Biochemist: A tryptophan sits on a strand of our target, beside a helix. What is the protein, and what faces it?

Structural biologist: It is bacterial PurS, a subunit of phosphoribosylformylglycinamidine synthase, and the binder is a nanobody. Whenever I describe a structure or call binding tighter or weaker, that comes from computation, with nothing measured.

Biochemist: The target sequence is MARVVVDVMPKPEILDPQGQAVAKALPRLGFEGVTSVRQGKRFELEVDDAVDDATLAKIAETFLANPVIEDWVVRRVEP

The starting nanobody is QVQLQESGGGLVQAGDSLRLSCAASGRTDRIKTMGWFRQAPGKEREFVAGIILVNGRTHYADFVKGRFTISRDNVKNTVYLQMNSLKPEDTAVYYCAAIDELTSSYSESTFEYWGQGTQVTVSS

Here is the predicted structure of the unmutated complex.
């Protein structure tokens, strides 16, 4: 078994309302100097050792991310 | 420990074609995604094209509009940028970049390894 992480973020040009809400709230809570916030998703997968990079890229692109509005990054976690 | 060397730049006229090459050396087993960026004088470096080496999946900036094609030769550890129908606004230094991750992200900050660049000049 191997561990894989897939990080999914909205594309830079795509509105991220949850990140914007956080950025607006921070000054009102007394935190200064944060000029932007972007929120994403992290998937942690346990996969059979036979699962190759081509399969992982396909899972990320077709099932974990919406490729029209999101970017993804796949990495294998070393034990 | 990854070195990237671009080649193929030069001076051409509008409407001409050029083919850029980027040869990777060193720990090439550490490379999963490669791409091309460009920087015109006084401008920020911008994404042009990218490719995931394992499956050949490509991505292009909107300004490319079918004029440029990225391709790979995994045996030679080389990627290419075929640039057709060149315009004066394509004048820039073109950089090869690489990262040890599978990714669809086009951000300059995503890429870890960079070549020294090759100049492309398109006269009208």
């Amino acid at each position: 078994m191997a561990r894989v992480v897939v990080d999914v973020m909205p594309k830079p040009e795509i509105l991220d309302p949850q990140g914007q809400a956080v950025a607006k709230a921070l000054p009102r809570l007394g935190f200064e100097g944060v000029t932007s916030v972007r929120q994403g998703k992290r998937f942690e997968l346990e996969v059979d050792d036979a699962v190759d990079d081509a399969t992982l890229a396909k899972i990320a692109e077709t099932f974990l991310a919406n490729p029209v509005i999101e970017d993804w990054v796949v990495r294998r976690v070393e034990p | 420990q990854v070195q990237l060397q671009e080649s193929g730049g030069g001076l051409v006229q509008a409407g001409d074609s050029l083919r850029l090459s980027c040869a990777a050396s060193g720990r090439t087993d550490r490379i999963k995604t490669m791409g091309w960026f460009r920087q015109a004088p006084g401008k920020e470096r911008e994404f042009v094209a990218g490719i995931i080496l394992v499956n050949g999946r490509t991505h292009y900036a909107d300004f490319v509009k079918g004029r440029f094609t990225i391709s790979r030769d995994n045996v030679k550890n080389t990627v290419y940028l075929q640039m057709n129908s060149l315009k004066p606004e394509d004048t820039a230094v073109y950089y090869c970049a690489a990262i040890d991750e599978l990714t669809s992200s086009y951000s300059e900050s995503t890429f870890e390894y960079w070549g020294q660049g090759t100049q492309v000049t398109v006269s009208s």

Numbering sequentially along each chain, with no antibody scheme, where do they meet?

Structural biologist: The binder's CDR3 runs along the target strand from Asp71 to Val74, which includes that tryptophan, Trp72. CDR1 and CDR2 reach the helix carrying the target's Asp53, Ala54 and Glu61.

Biochemist: With that as the reference, what do Glu101Tyr and Ser105Ala do in CDR3?

Structural biologist: The variant is predicted to bind more tightly and becomes the reference. Tyr101 keeps the glutamate's contact with the target's Val73 and adds Arg75, whose long side chain can suit an aromatic ring. Ala105 rests against the target's Asp71 as serine did, and the binder's Leu102 gains contact with Trp72. Either swap could be responsible.

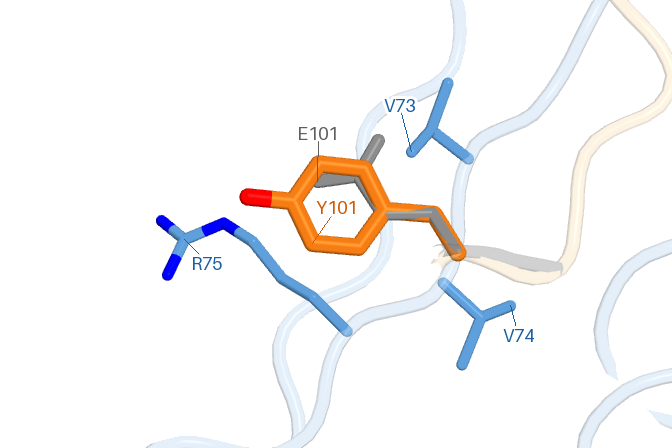
Glu101Tyr near the target's Val73, Val74 and Arg75, with the old side chain gray, the new one orange and target residues blue. The close-ups each come from a single predicted structure, whose polar contacts are dashed; a bond that most other predictions lack is treated as absent in the text.

Biochemist: What about Val54Ala in CDR2, with Ser104Lys?

Structural biologist: Predicted binding is far weaker, and no reliable pose emerges. In the reference, Val54 leans on the target's Asp53 and Ala54, while Ser104 hydrogen-bonds to its Asp71 and Trp72. Alanine may cover too little, or lysine may be too long.

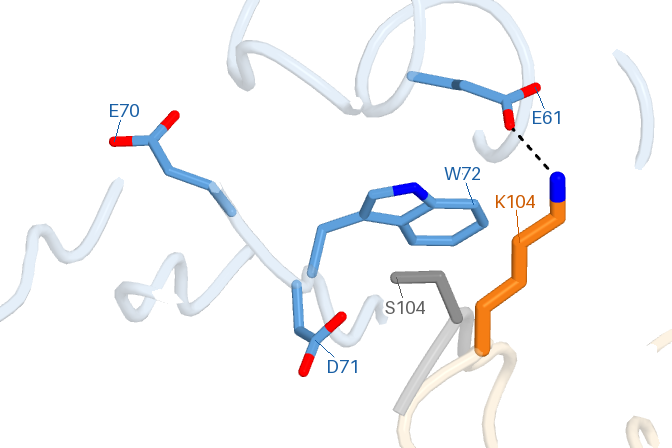
Ser104Lys with the target's Glu61, Glu70, Asp71 and Trp72.

Biochemist: Tyr101Phe and Thr103Val each remove a hydroxyl. What follows?

Structural biologist: Together they are predicted to bind more weakly. Phe101 still meets the target's Val73 and Arg75. Val103 stays against Val73 but cannot make threonine's hydrogen bond to the Trp72 backbone. The binder's Leu102 also loses Trp72, and Ser104 its bond to Asp71, suggesting a less well seated loop.

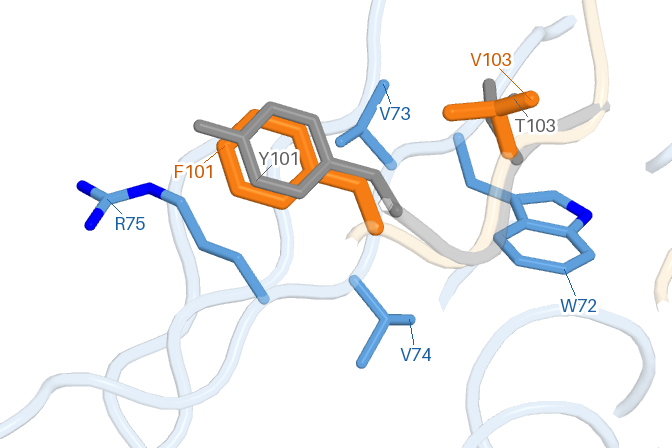
Tyr101Phe and Thr103Val along the target's Trp72 to Arg75.

Biochemist: And two amides, Leu102Gln and Ser104Asn?

Structural biologist: Weaker binding is the prediction. Gln102 gains a hydrogen bond to the target's Asp53 backbone but gives up leucine's packing against Val74. Asn104 bonds to the Glu70 backbone, losing serine's bonds to the Asp71 and Trp72 side chains. The new bonds apparently fail to repay those losses.

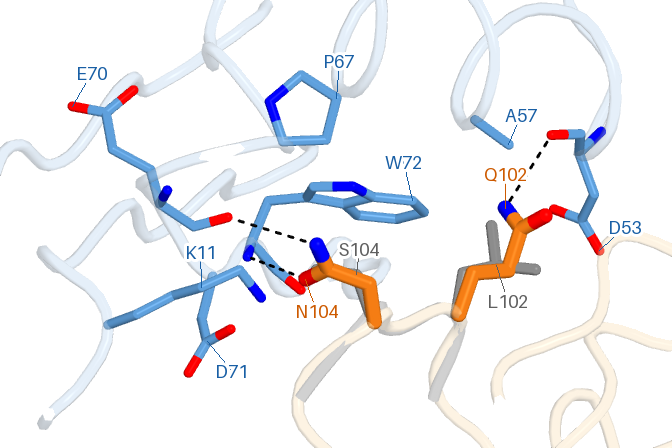
Leu102Gln and Ser104Asn near the target's Asp53, Glu70, Asp71 and Trp72.

Biochemist: How do Leu102Ile and Ser104Thr compare?

Structural biologist: This variant is expected to bind more weakly. Ile102 keeps its backbone bond to the target's Val74 but no longer nestles against it. Thr104 retains the bond to Asp71 and drops the one to the Trp72 side chain. Both now branch close to the backbone, so shape may matter even when chemistry is conserved.

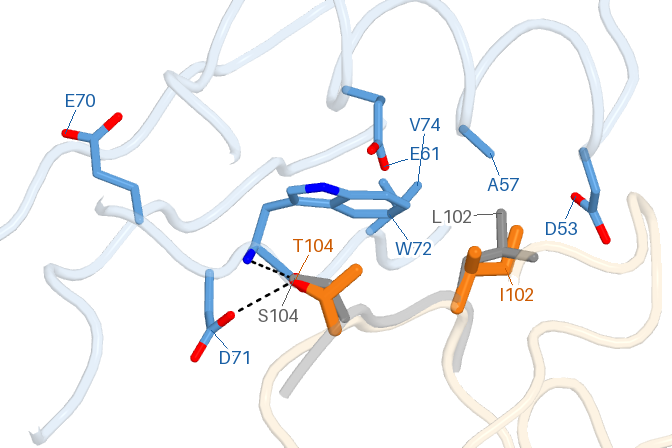
Leu102Ile and Ser104Thr near the target's Asp53, Asp71, Trp72 and Val74.

Biochemist: What happens with Leu102Glu and Ala105Ile?

Structural biologist: The model again gives weaker binding. Glu102 brings a negative charge close to the target's Asp53 and loses the packing against Val74. Ile105 touches Asp71 just as alanine did, so repulsion and lost hydrophobic contact at 102 seem the likelier causes.

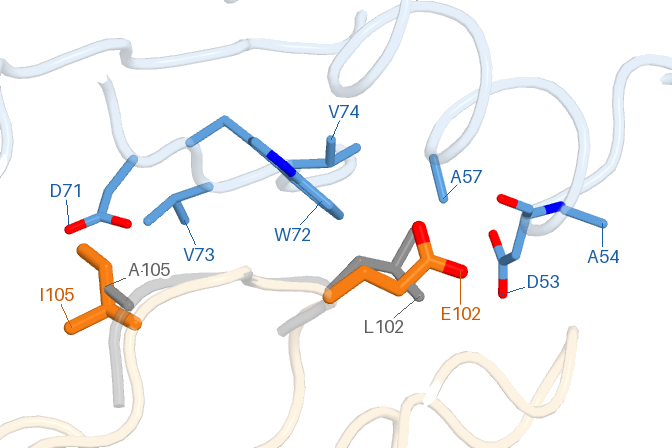
Leu102Glu and Ala105Ile near the target's Asp53, Asp71, Trp72 and Val74.

Biochemist: Suppose the swaps are Val54Leu and Tyr101Ile?

Structural biologist: Binding is predicted to be much weaker, with no trustworthy placement of the nanobody. Leucine might fit the target's Asp53 and Ala54 less well than valine, and isoleucine might not span Val73 and Arg75 like tyrosine, but those are guesses.

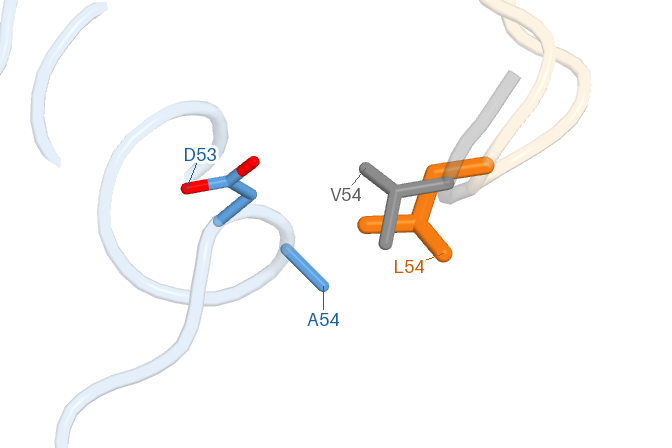
Val54Leu beside the target's Asp53 and Ala54.

Biochemist: How does Leu102Lys fare with Thr103Ser?

Structural biologist: It is predicted to bind far more weakly, and its pose is uncertain. Lysine could in principle pair with the target's Asp53, but it puts a charge where leucine meets Trp72 and Val74. Serine lacks threonine's methyl group, which may help cover Val73.

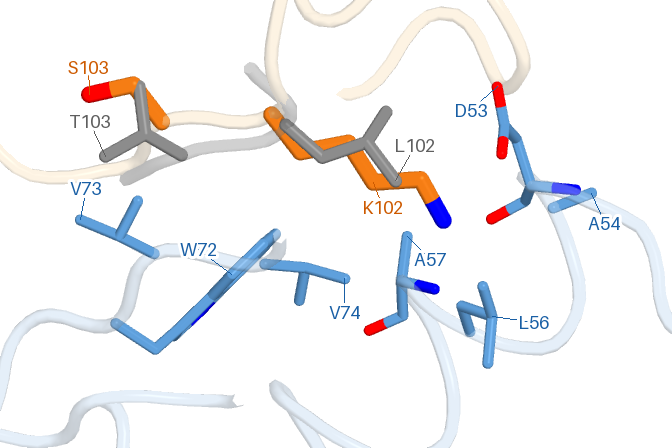
Leu102Lys and Thr103Ser, laid onto the reference pose, near the target's Asp53, Trp72, Val73 and Val74.

Biochemist: What of Thr103Ile, with Thr110Leu farther along CDR3?

Structural biologist: Tighter binding is predicted, making this the new reference. Ile103 keeps the target's Val73 but forfeits the hydrogen bond to the Trp72 backbone. Leu110 just grazes Val73, where threonine had no lasting contact, and the binder's Arg30 gains a salt bridge to the target's Glu78. Meanwhile the binder's Ile52 loses Trp72, and Ser104 its bond to Asp71. These mixed changes don't clearly explain the gain.

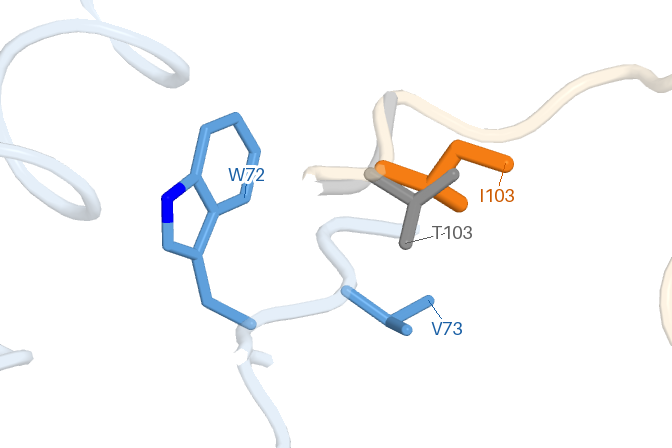
Thr103Ile beside the target's Trp72 and Val73.

Biochemist: And Arg57Lys in CDR2, with Ile103Thr reversing that swap?

Structural biologist: This is predicted to bind more tightly still and takes over as the reference, keeping Leu110. Lys57 preserves arginine's salt bridge with the target's Glu61. Thr103 restores the bond to the Trp72 backbone, Ile52 regains Trp72, and Ser104 bonds to the Asp71 and Trp72 side chains. Threonine plausibly helps seat the loop, though lysine may contribute.

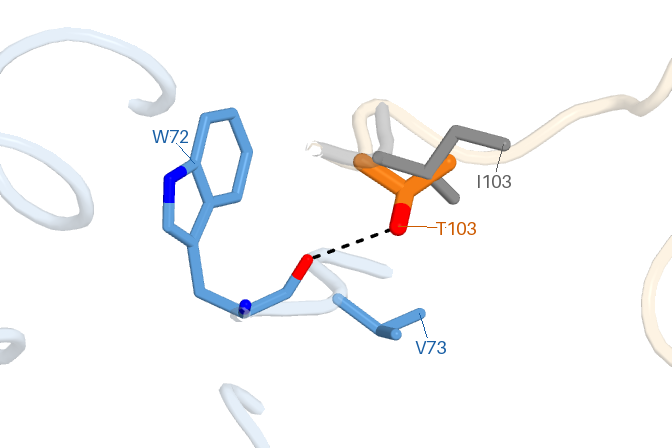
Ile103Thr beside the target's Trp72 and Val73.

Biochemist: What comes of Ile52Met in CDR2 and Thr103Tyr?

Structural biologist: The prediction is much weaker binding, without a dependable pose. Tyrosine may be too bulky for threonine's place by the target's Val73, and flexible methionine may support Trp72 less well than isoleucine.

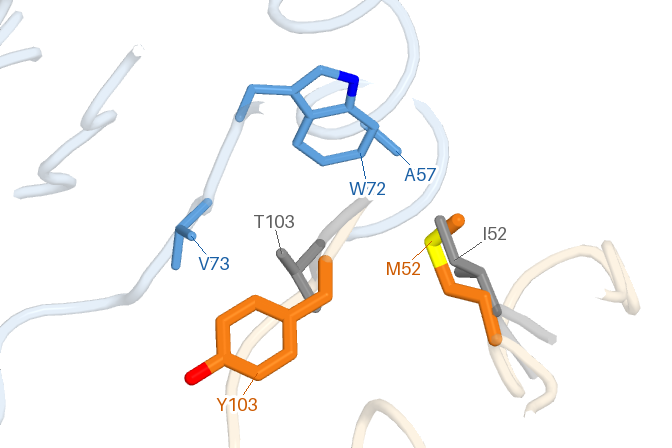
Thr103Tyr and Ile52Met near the target's Ala57, Trp72 and Val73.

Biochemist: And Ile52Val with Leu102Phe?

Structural biologist: That pair is expected to bind far more weakly. The shorter Val52 loses steady contact with the target's Trp72. Phe102 keeps all of leucine's partners, but the binder's Lys32 stops packing against Asp53 and is no longer near the like-charged Arg76. The ring may shift its neighbours, or the gap beside Trp72 may be the cost.

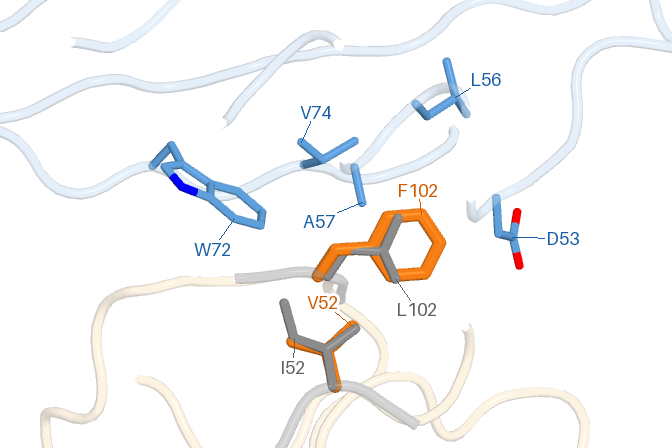
Leu102Phe and Ile52Val near the target's Asp53, Trp72 and Val74.

Biochemist: What if Leu102Val accompanies Ser104Asn?

Structural biologist: Modelled binding is weaker. Val102 picks up the target's Ala57 but loses packing against Val74, perhaps for lack of reach. Asn104 again trades serine's bonds to the Asp71 and Trp72 side chains for the Glu70 backbone.

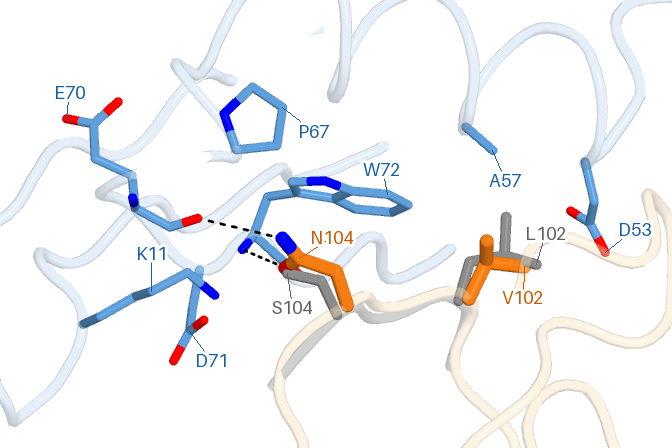
Leu102Val and Ser104Asn near the target's Asp53, Ala57, Glu70 and Trp72.

Biochemist: How about Thr103Ile with Ser104Tyr?

Structural biologist: They are predicted to bind much more weakly. Tyr104 reaches the target's Pro67, but serine's side-chain hydrogen bonds vanish, as does threonine's. The binder's Leu102 loses Trp72, and its Asp62 approaches the target's like-charged Glu13. Since Ile103 appeared in an earlier reference, tyrosine is the stronger suspect.

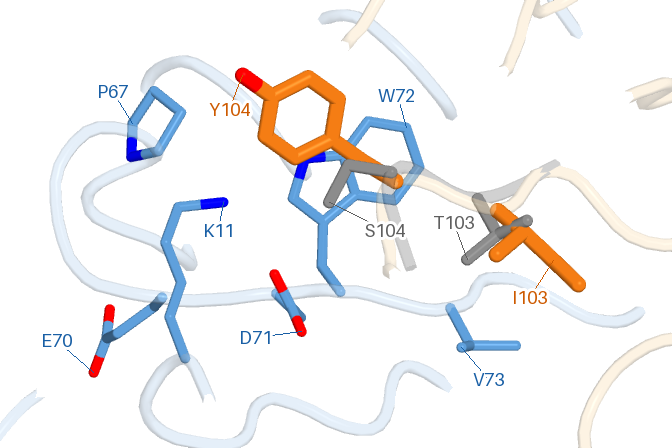
Ser104Tyr and Thr103Ile near the target's Pro67, Asp71, Trp72 and Val73.

Biochemist: Where do Tyr101Phe and Leu102Asn lead?

Structural biologist: To far weaker predicted binding. Phe101 keeps tyrosine's partners. Asn102 hydrogen-bonds to the target's Asp53 but no longer packs against it or Val74. The binder's Lys32 also loses its packing with Asp53, and Ser104 its bond to the Trp72 side chain. A small polar residue seems a poor substitute for leucine.

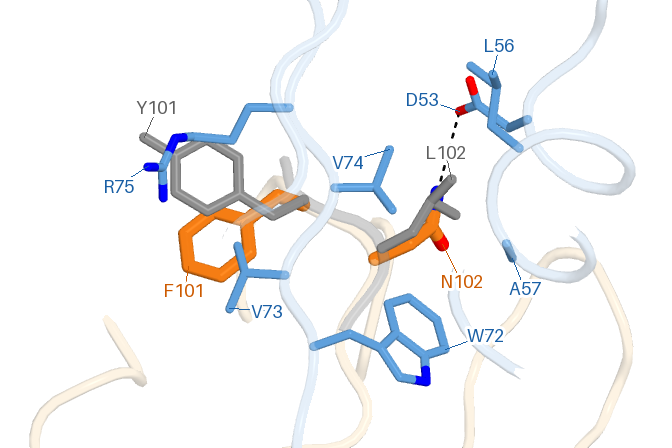
Leu102Asn and Tyr101Phe near the target's Asp53, Trp72, Val74 and Arg75.

Biochemist: And Thr103Pro with Ala105Ile?

Structural biologist: Much weaker binding is expected, and no convincing pose is found. Proline lacks threonine's hydroxyl and constrains the backbone between Leu102 and Ser104, which may disrupt their pairing with the target strand. Isoleucine's effect beside the target's Asp71 can't be separated from that.

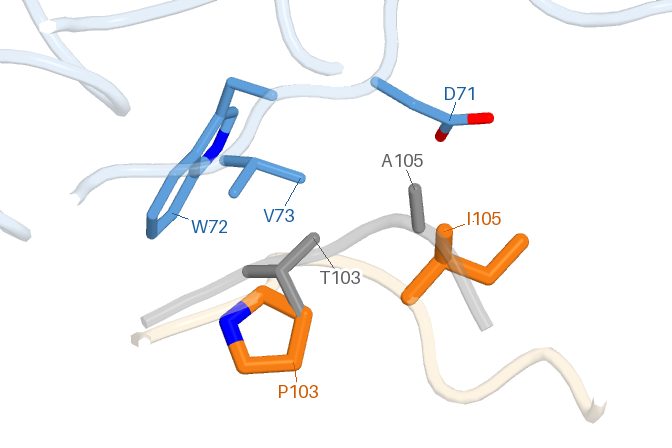
Thr103Pro and Ala105Ile near the target's Asp71, Trp72 and Val73.

Biochemist: Which design comes out best overall?

Structural biologist: The one carrying Arg57Lys, Glu101Tyr, Ser105Ala and Thr110Leu. It is predicted to bind far more tightly than the start, with moderate confidence in the interface.

Its sequence is QVQLQESGGGLVQAGDSLRLSCAASGRTDRIKTMGWFRQAPGKEREFVAGIILVNGKTHYADFVKGRFTISRDNVKNTVYLQMNSLKPEDTAVYYCAAIDYLTSAYSESLFEYWGQGTQVTVSS

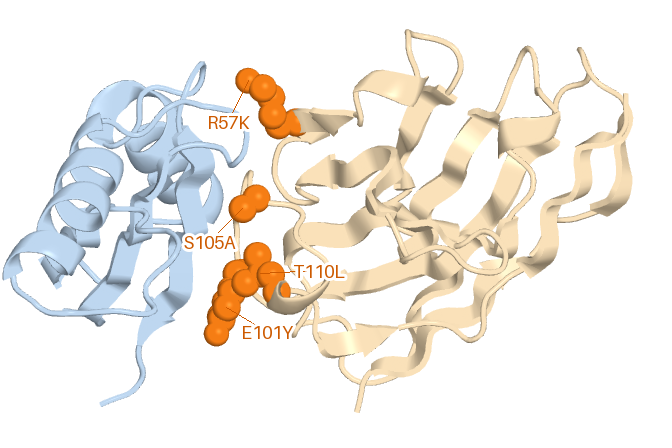
The whole final complex, with the target pale blue, the binder pale orange and side chains that differ from the start as orange spheres.

Biochemist: So what does this target want?

Structural biologist: The predictions favor a CDR3 that pairs backbone to backbone with the target's Val74 and Trp72, through binder positions 102 and 104. At 102 they favor leucine, lying among Asp53, Trp72 and Val74; at 103, threonine, covering Val73 while bonding to the Trp72 backbone; and at 104, serine, bonding to Asp71 and Trp72. Tyrosine at 101 spans Val73 and Arg75, with alanine at 105 and leucine at 110 as plausible supporters.

Outside CDR3, the favored design keeps Ile52 against the target's Trp72, Val54 against the helix, and positive charges at 32 and 57 facing Asp53 and Glu61. The predictions argue against charged, polar or reshaped side chains at 102, aromatic bulk or proline at 103, and anything larger than serine at 104. Because every variant pairs two swaps, each single-position preference remains an inference.